Scientist: How does a small protein grip a site that mixes greasy side chains, charged groups and the exposed backbone of a strand? The target is a Vibrionaceae cytidine deaminase, and the binder has 67 residues.

Target: MHTKVKDALGALPADIAAAIKPVLEADNFDATLSPEVFAELLSKTQLSDSELRVALLPLAAAYSVAPISNFYVGAIVRGLSGTLYFGANMEFVGTSLAQSVHAEQSAISHAWLKGETGVKDITINYSLVATVASS

Starting binder: SRDDFEKIIELIYKVIQKILKKVPEDWKAHIEIILEDKEITVRLESENGDVKIYIIDRDTLEIISEQ

This is the structural model for those sequences.
Amino acid sequence: MHTKVKDALGALPADIAAAIKPVLEADNFDATLSPEVFAELLSKTQLSDSELRVALLPLAAAYSVAPISNFYVGAIVRGLSGTLYFGANMEFVGTSLAQSVHAEQSAISHAWLKGETGVKDITINYSLVATVASS
Amino acid sequence: SRDDFEKIIELIYKVIQKILKKVPEDWKAHIEIILEDKEITVRLESENGDVKIYIIDRDTLEIISEQ
């Protein structure tokens, strides 16, 4: 498990962290959550769909590469299959932030590459400063 | 279809830009965007727990309801 992901897991509420930890520790974890895995997490945490997606945003943000702004933005896209895809911002030293990858673009691209043909919803761990600086 | 993904990215970007003009410059929290056949729902929650909800016509991008 990546060090930043491990740190983000440790900062989650204990019941949520305990529920998601086995999923993150799987050798084949690919920063996606199947509908079946997500339903199990809803049952274990007793959160609403919205509440759980929001609670998981710090795990998506842990994949951020933000050496210019130090704003770590996560996003979670739900594809038409019901699968959730993590995304995070990425910034390129030596370029303007207008040329960065936004977290929601990252998550949408992730879903696309995994074969999704559309998007049901997107959840973004958002800072106005990070979004304006990235545009 | 997969040919529509570029349009979905453009749609999401336009929705985000429209909504950002309605919130304080220093706003910080999370955004949920729910894409349905005819409507887009945008839910904003600030770090203080304040919630704003916008319903947007998917074809015109007109805000048709605000909380």

Colleague: All structures and binding effects here are computed, with no experimental measurement behind them. The binder's first strand pairs with the target's backbone at Lys120, Ile122 and Ile124, while its first helix lies against target residues including Glu104, Ile108 and Trp112. Each mutant is built on the current lead and compared with it.

Scientist: Binder Ile16 touches target Glu104, Leu20 meets Tyr126 and Leu128, and Glu32 contacts Thr123, hydrogen-bonds to Ser50 and forms a salt bridge with Arg53. Would you keep I16F+L20F+E32V or drop it?

Colleague: Drop it; predicted binding suffers. Phe16 meets Tyr126, Phe20 retains only Leu128, and Val32 trades the polar links for Val54. The binder shifts, and its Leu35 loses the backbone bond to Lys120. The bulky rings may displace it, but no single mutation can be blamed.

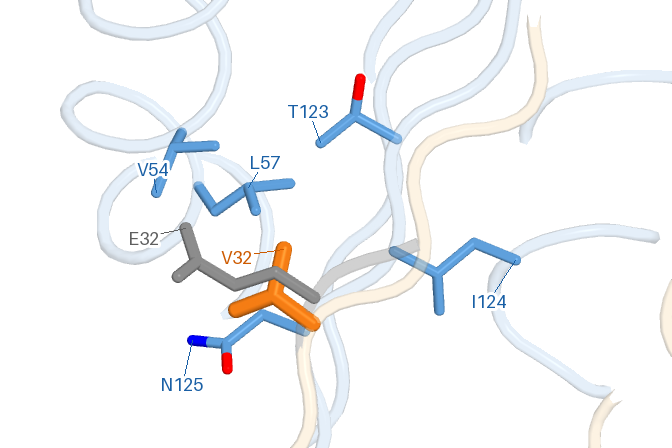
E32V near target Val54, Thr123 and Asn125, with the old binder overlaid on the new pose, the old side chain gray, the new one orange and target residues blue. Each close-up shows one of several predicted models, with close polar atoms joined by dashes; only those that persist from model to model count as bonds in the text.

Scientist: Consider K28F, in a binder loop where lysine touches target Ser127. Does it raise, lower or preserve binding?

Colleague: It raises predicted binding and becomes the current lead. Phe28 reaches target Tyr126, and binder Ile31 and Ile33 gain contacts with Ile124 and Ile122. A nonpolar side chain probably suits the tyrosine ring better than a charged one.

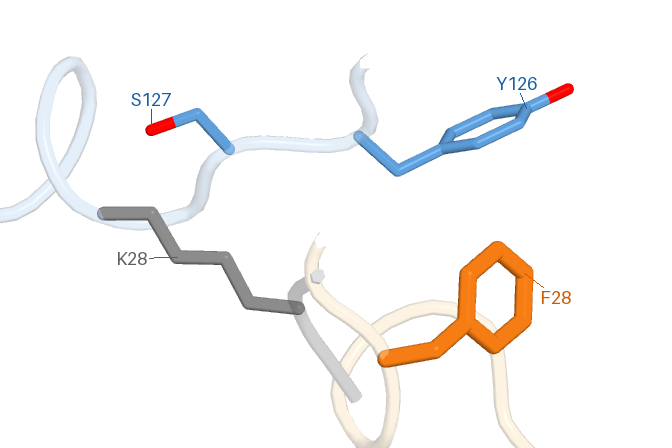
K28F beside target Tyr126 and Ser127.

Scientist: In the binder's helix, Phe5 covers target Ile108, Trp112 and Glu116 through Val119, Ile9 touches Ile108, and Tyr13 hydrogen-bonds to Glu104. Were the binder to carry F5M+I9L+Y13Q, how would it fare?

Colleague: Likely better, so this is the new lead. Met5 gives up Ile108 but holds the rest, Leu9 spans Glu104, Gln105 and Ile108, and Gln13 keeps the hydrogen bond. The helix may seat more comfortably with fewer rigid rings, though the credit belongs to the set.

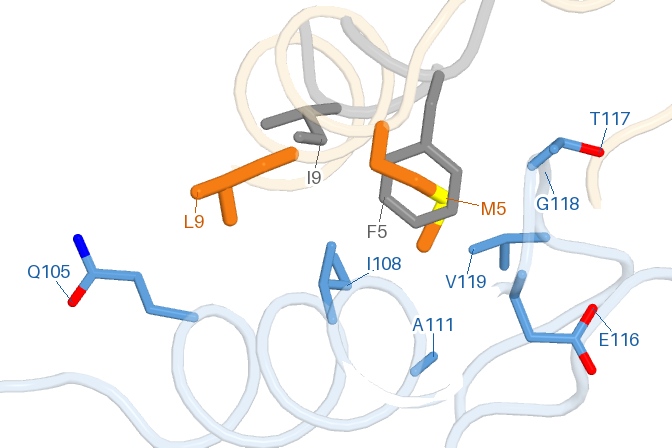
F5M and I9L among target Gln105, Ile108 and Glu116 through Val119.

Scientist: Binder Ile33 meets target Ile122 through both side chain and backbone. What's the verdict on I33M?

Colleague: Neutral: modelled binding is about the same, and the lead stands. Methionine keeps both interactions, and binder Ala29 gains a backbone bond to Ser127. Either hydrophobic side chain seems adequate here.

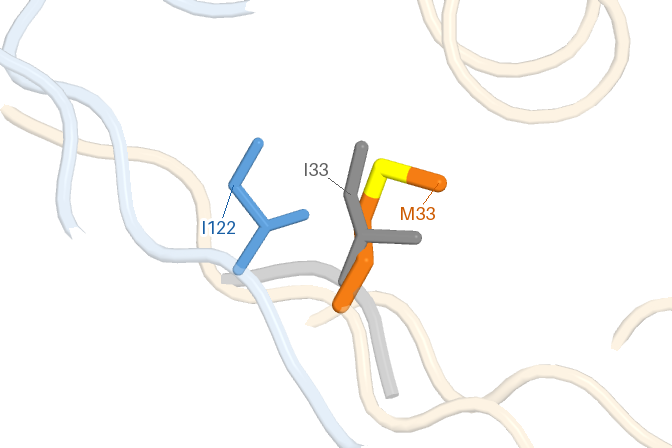
I33M against target Ile122.

Scientist: In the current lead, binder Phe28 only grazes target Tyr126. Would you keep F28E?

Colleague: Drop it; binding is expected to weaken. Glu28 brushes Tyr126 and Ser127. The contacts change too little to explain the loss, but a carboxylate may pay for shedding water without finding a positive partner.

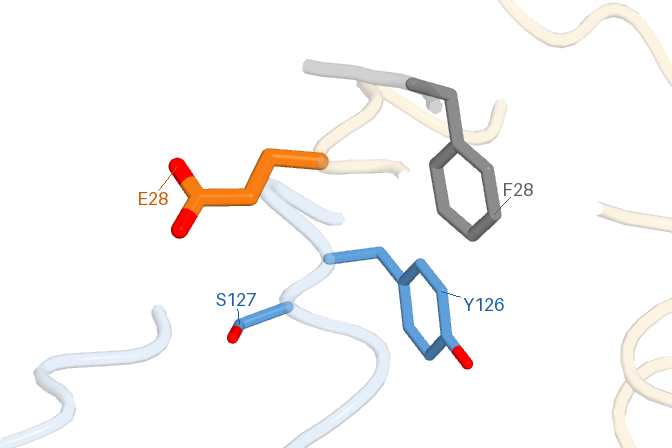
F28E near target Tyr126 and Ser127.

Scientist: Consider I33Q+I34V in the binder's strand, where Ile33 pairs with target Ile122 and Ile34 touches Asp121. What happens to binding?

Colleague: Predicted binding falls sharply. Gln33 and Val34 both make backbone bonds to Lys120, Val34 touches Val119, and the shifted binder loses its Ala29 backbone bond to Tyr126. A polar group at 33 may fail to anchor the strand on Ile122, though the valine could contribute.

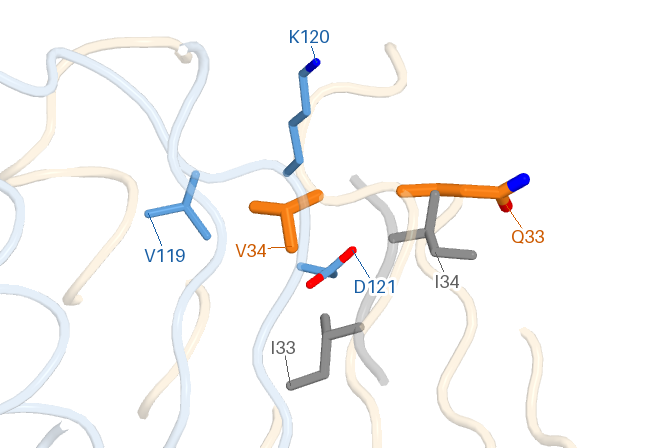
I33Q+I34V near target Val119, Lys120 and Asp121, with the old binder overlaid on the new pose.

Scientist: That Ala29 bond to target Tyr126 is intact in the current lead. How would a binder carrying A29G fare?

Colleague: Likely on par, so the lead is unchanged. Glycine makes the same bond, which needs no side chain. Binder Ile16 and Trp27 gain contact with Tyr126, while Ile31 loses side-chain contact with Ile124.

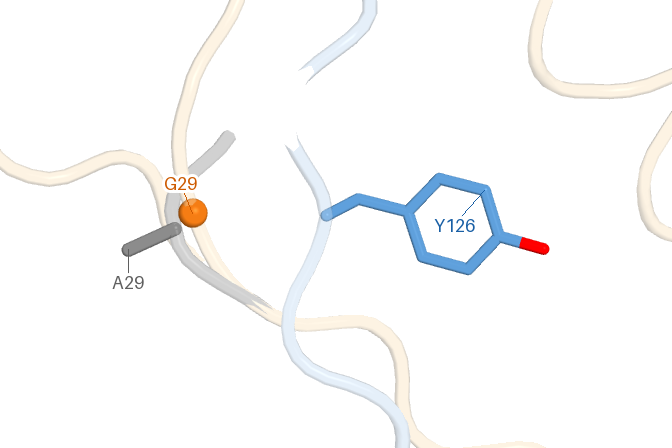
A29G beside target Tyr126.

Scientist: Binder Lys22, in the helix, and Glu25, in a loop, have no lasting target contact, while Ile33 sits against Ile122. What's the verdict on K22R+E25S+I33M?

Colleague: Neutral, with predicted binding much as before, so we leave it. Arg22 and Ser25 find no stable partner, and Met33 again holds Ile122. The outlying changes presumably have little to act on.

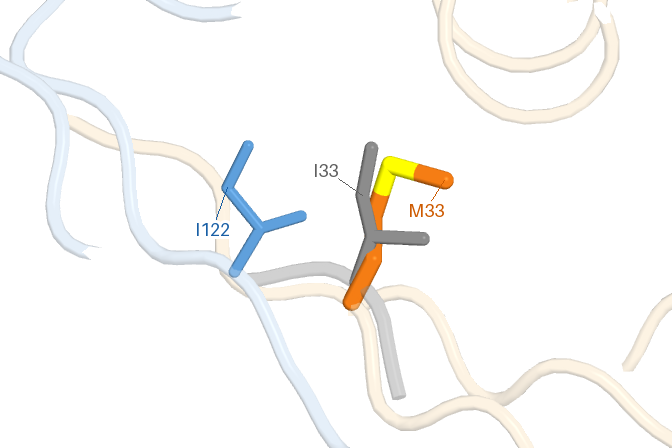
I33M, from the combined mutant, next to target Ile122.

Scientist: Binder Leu9 touches target Glu104, Gln105 and Ile108, Asp26 has no regular partner, and Glu32 engages Ser50, Arg53 and Thr123. Keep L9M+D26E+E32I or drop it?

Colleague: Either way; computed binding hardly shifts, and the lead stays. Met9 retains Gln105 and Ile108, Glu26 skims Leu128, and Ile32 keeps only Thr123. Binder Gln13 also loses its hydrogen bond to Glu104. These polar links appear dispensable here, unless the other changes compensate.

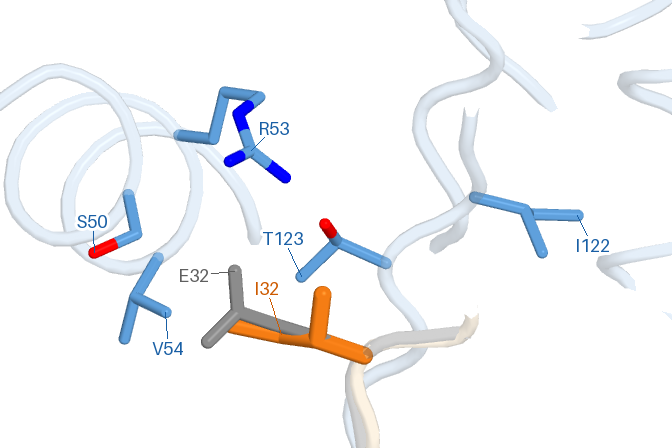
E32I amid target Ser50, Arg53, Val54 and Thr123.

Scientist: Consider L9I+A29M+E32Y. Binder Leu9 and Glu32 start with those same partners, and Ala29 pairs with target Tyr126. Is binding raised, lowered or preserved?

Colleague: Lowered greatly, in the prediction. No reliable bound arrangement emerges, so contacts cannot explain it. Ile9 was tolerated in the starting binder, which casts some suspicion on the larger side chains at 29 and 32.

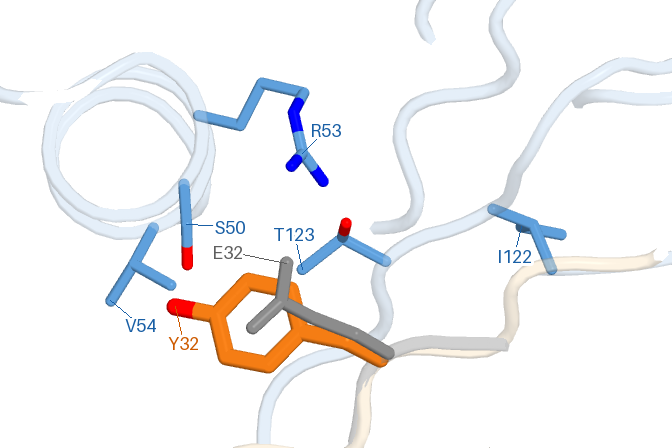
E32Y overlaid on the earlier design's pose, near target Ser50, Arg53, Val54 and Thr123.

Scientist: Binder loop residues Asp3 and Phe28 lightly touch target Thr117 and Tyr126, respectively. Were the binder to carry D3N+F28L, how would it compare?

Colleague: Likely better, and it becomes the current lead. Asn3 grazes Leu80, Thr117 and Gly118, Leu28 sits more firmly against Tyr126, and binder Ile16 gains Ile124. Leucine may fit the ring more snugly, but removing the charge at 3 could also help.

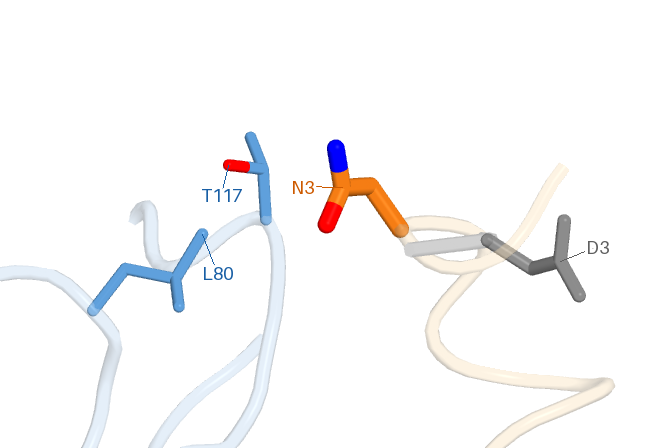
D3N near target Leu80 and Thr117.

Scientist: Binder Ile34 now makes only glancing contact with target Lys120 and Asp121. What's the verdict on I34D?

Colleague: Unfavourable, with weaker predicted binding. Asp34 touches the same pair just as lightly, while binder Glu36 meets Lys120 and comes close to Asp121. Crowded negative charges may repel, and aspartate also suits strands less well than isoleucine.

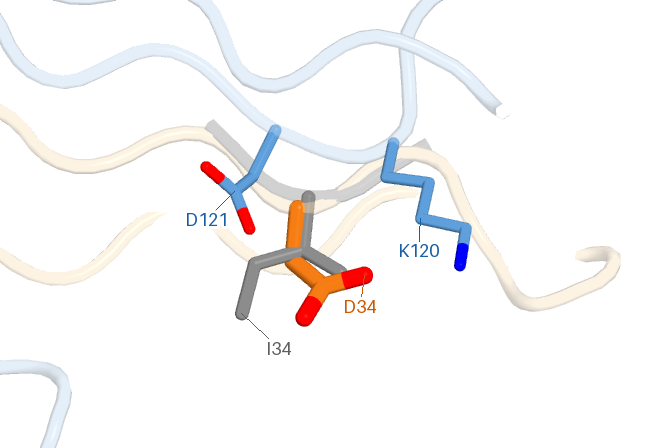
I34D beside target Lys120 and Asp121.

Scientist: Binder Asp4, in the opening loop, brushes target Thr117. Would you keep D4N?

Colleague: Either way; expected binding holds level, so the lead remains. Asn4 hydrogen-bonds to the Thr117 backbone, but such a bond may do little more than replace one to water.

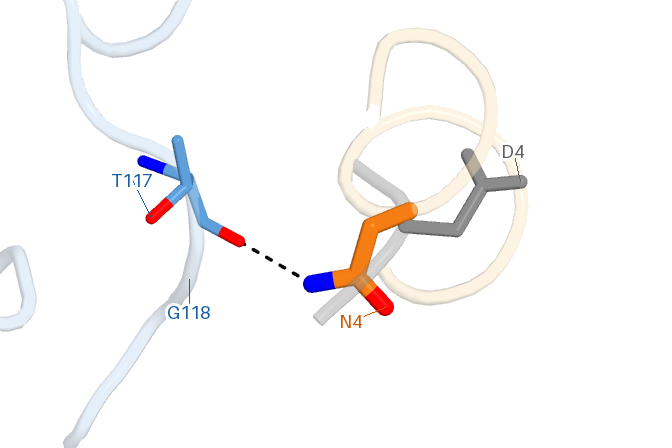
D4N near target Thr117 and Gly118.

Scientist: Consider E25S, given that binder Glu25 rests against target Leu128 in the current lead. Where does binding go?

Colleague: It is preserved in the model, and we stay with the lead. Ser25 makes no persistent contact, which suggests that the touch on Leu128 contributes little.

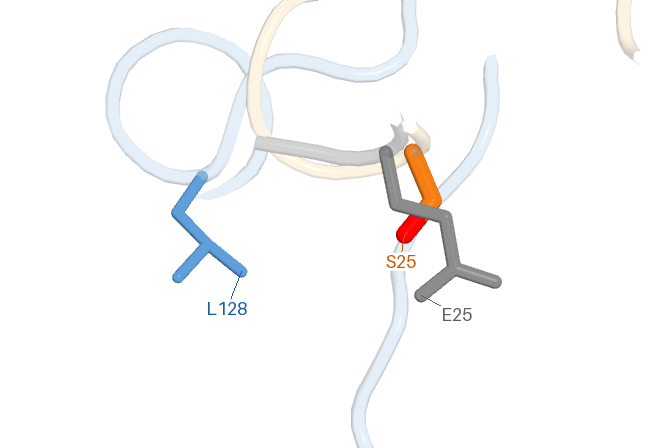
E25S near target Leu128.

Scientist: Binder Leu28 lies against target Tyr126, and Ile33 pairs with Ile122. How would the binder fare with L28E+I33M?

Colleague: Likely far worse. Glu28 only skims Val129, and the Met33 backbone bonds to Ile124 instead of Ile122, suggesting that the strand slips out of register. In the helix, binder Ile16 loses Ile124 and Leu20 loses Tyr126.

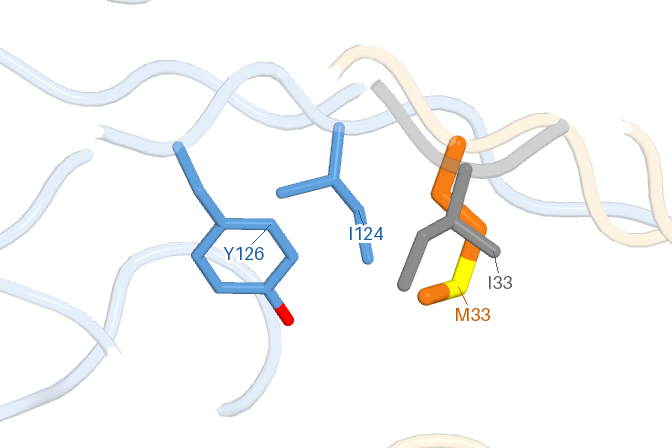
I33M near target Ile124 and Tyr126, with the old binder overlaid on the new pose.

Scientist: What's the verdict on L28E alone, again replacing the leucine that touches target Tyr126?

Colleague: Unfavourable: predicted binding weakens, though less than with the pair. Glu28 contacts Ser127 instead, and losing nonpolar cover for Tyr126 probably costs it. Met33, harmless in an earlier lead, seems to deepen the loss in this setting.

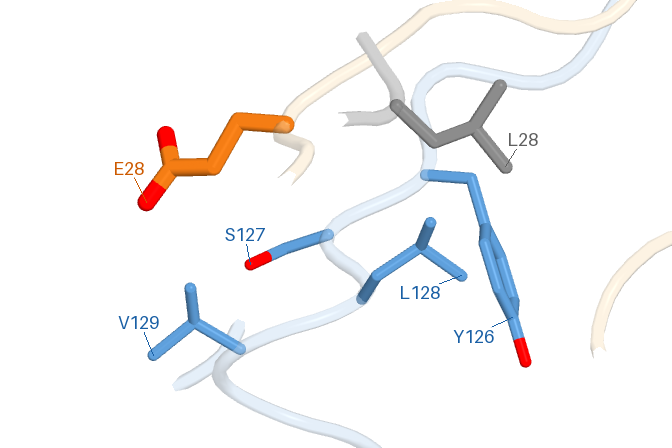
L28E among target Tyr126, Ser127, Leu128 and Val129.

Scientist: Which design is best overall?

Colleague: The one carrying D3N+F5M+I9L+Y13Q+K28L relative to the start. Its predicted binding is far better, and its interface is modelled with confidence.

Final binder: SRNDMEKILELIQKVIQKILKKVPEDWLAHIEIILEDKEITVRLESENGDVKIYIIDRDTLEIISEQ

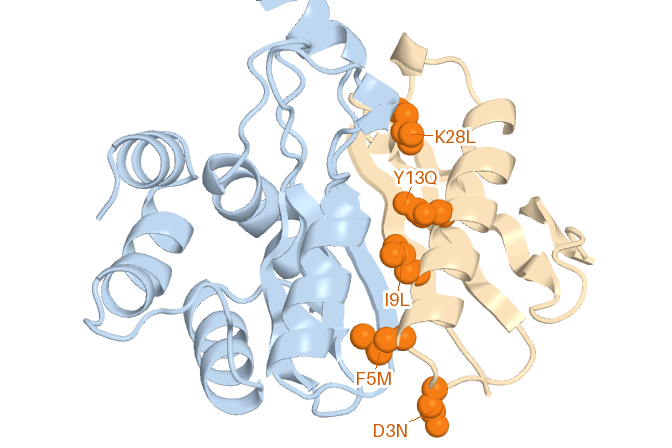
The final complex, with the target pale blue, the binder pale orange and side chains that differ from the start as orange spheres.

Scientist: So what does this target want from a binder?

Colleague: The predictions favor a strand held in register, with binder positions 29, 31, 33 and 35 making backbone bonds to target Tyr126, Ile124, Ile122 and Lys120. Position 33 suits a hydrophobic residue, most dependably isoleucine, and 29 works with alanine or glycine. Binder Glu32 reaches target Ser50 and Arg53, although its salt bridge does not appear essential.

They also favor a largely nonpolar helix face, with binder Met5 against target Trp112 and Val119, Leu9 against Ile108, and Ile12 and Ile16 against Ile122 and Ile124. Binder Gln13 offers a polar partner to target Glu104. The clearest single preference is for a nonpolar side chain at binder position 28, leucine or phenylalanine, beside target Tyr126.

They argue against a charge at 28 and aspartate at 34. Combinations that put glutamine at 33, or add bulk at 16 and 20 or at 29 and 32, also fare poorly, while the changes tried at peripheral positions 4, 22 and 25 bring no predicted gain.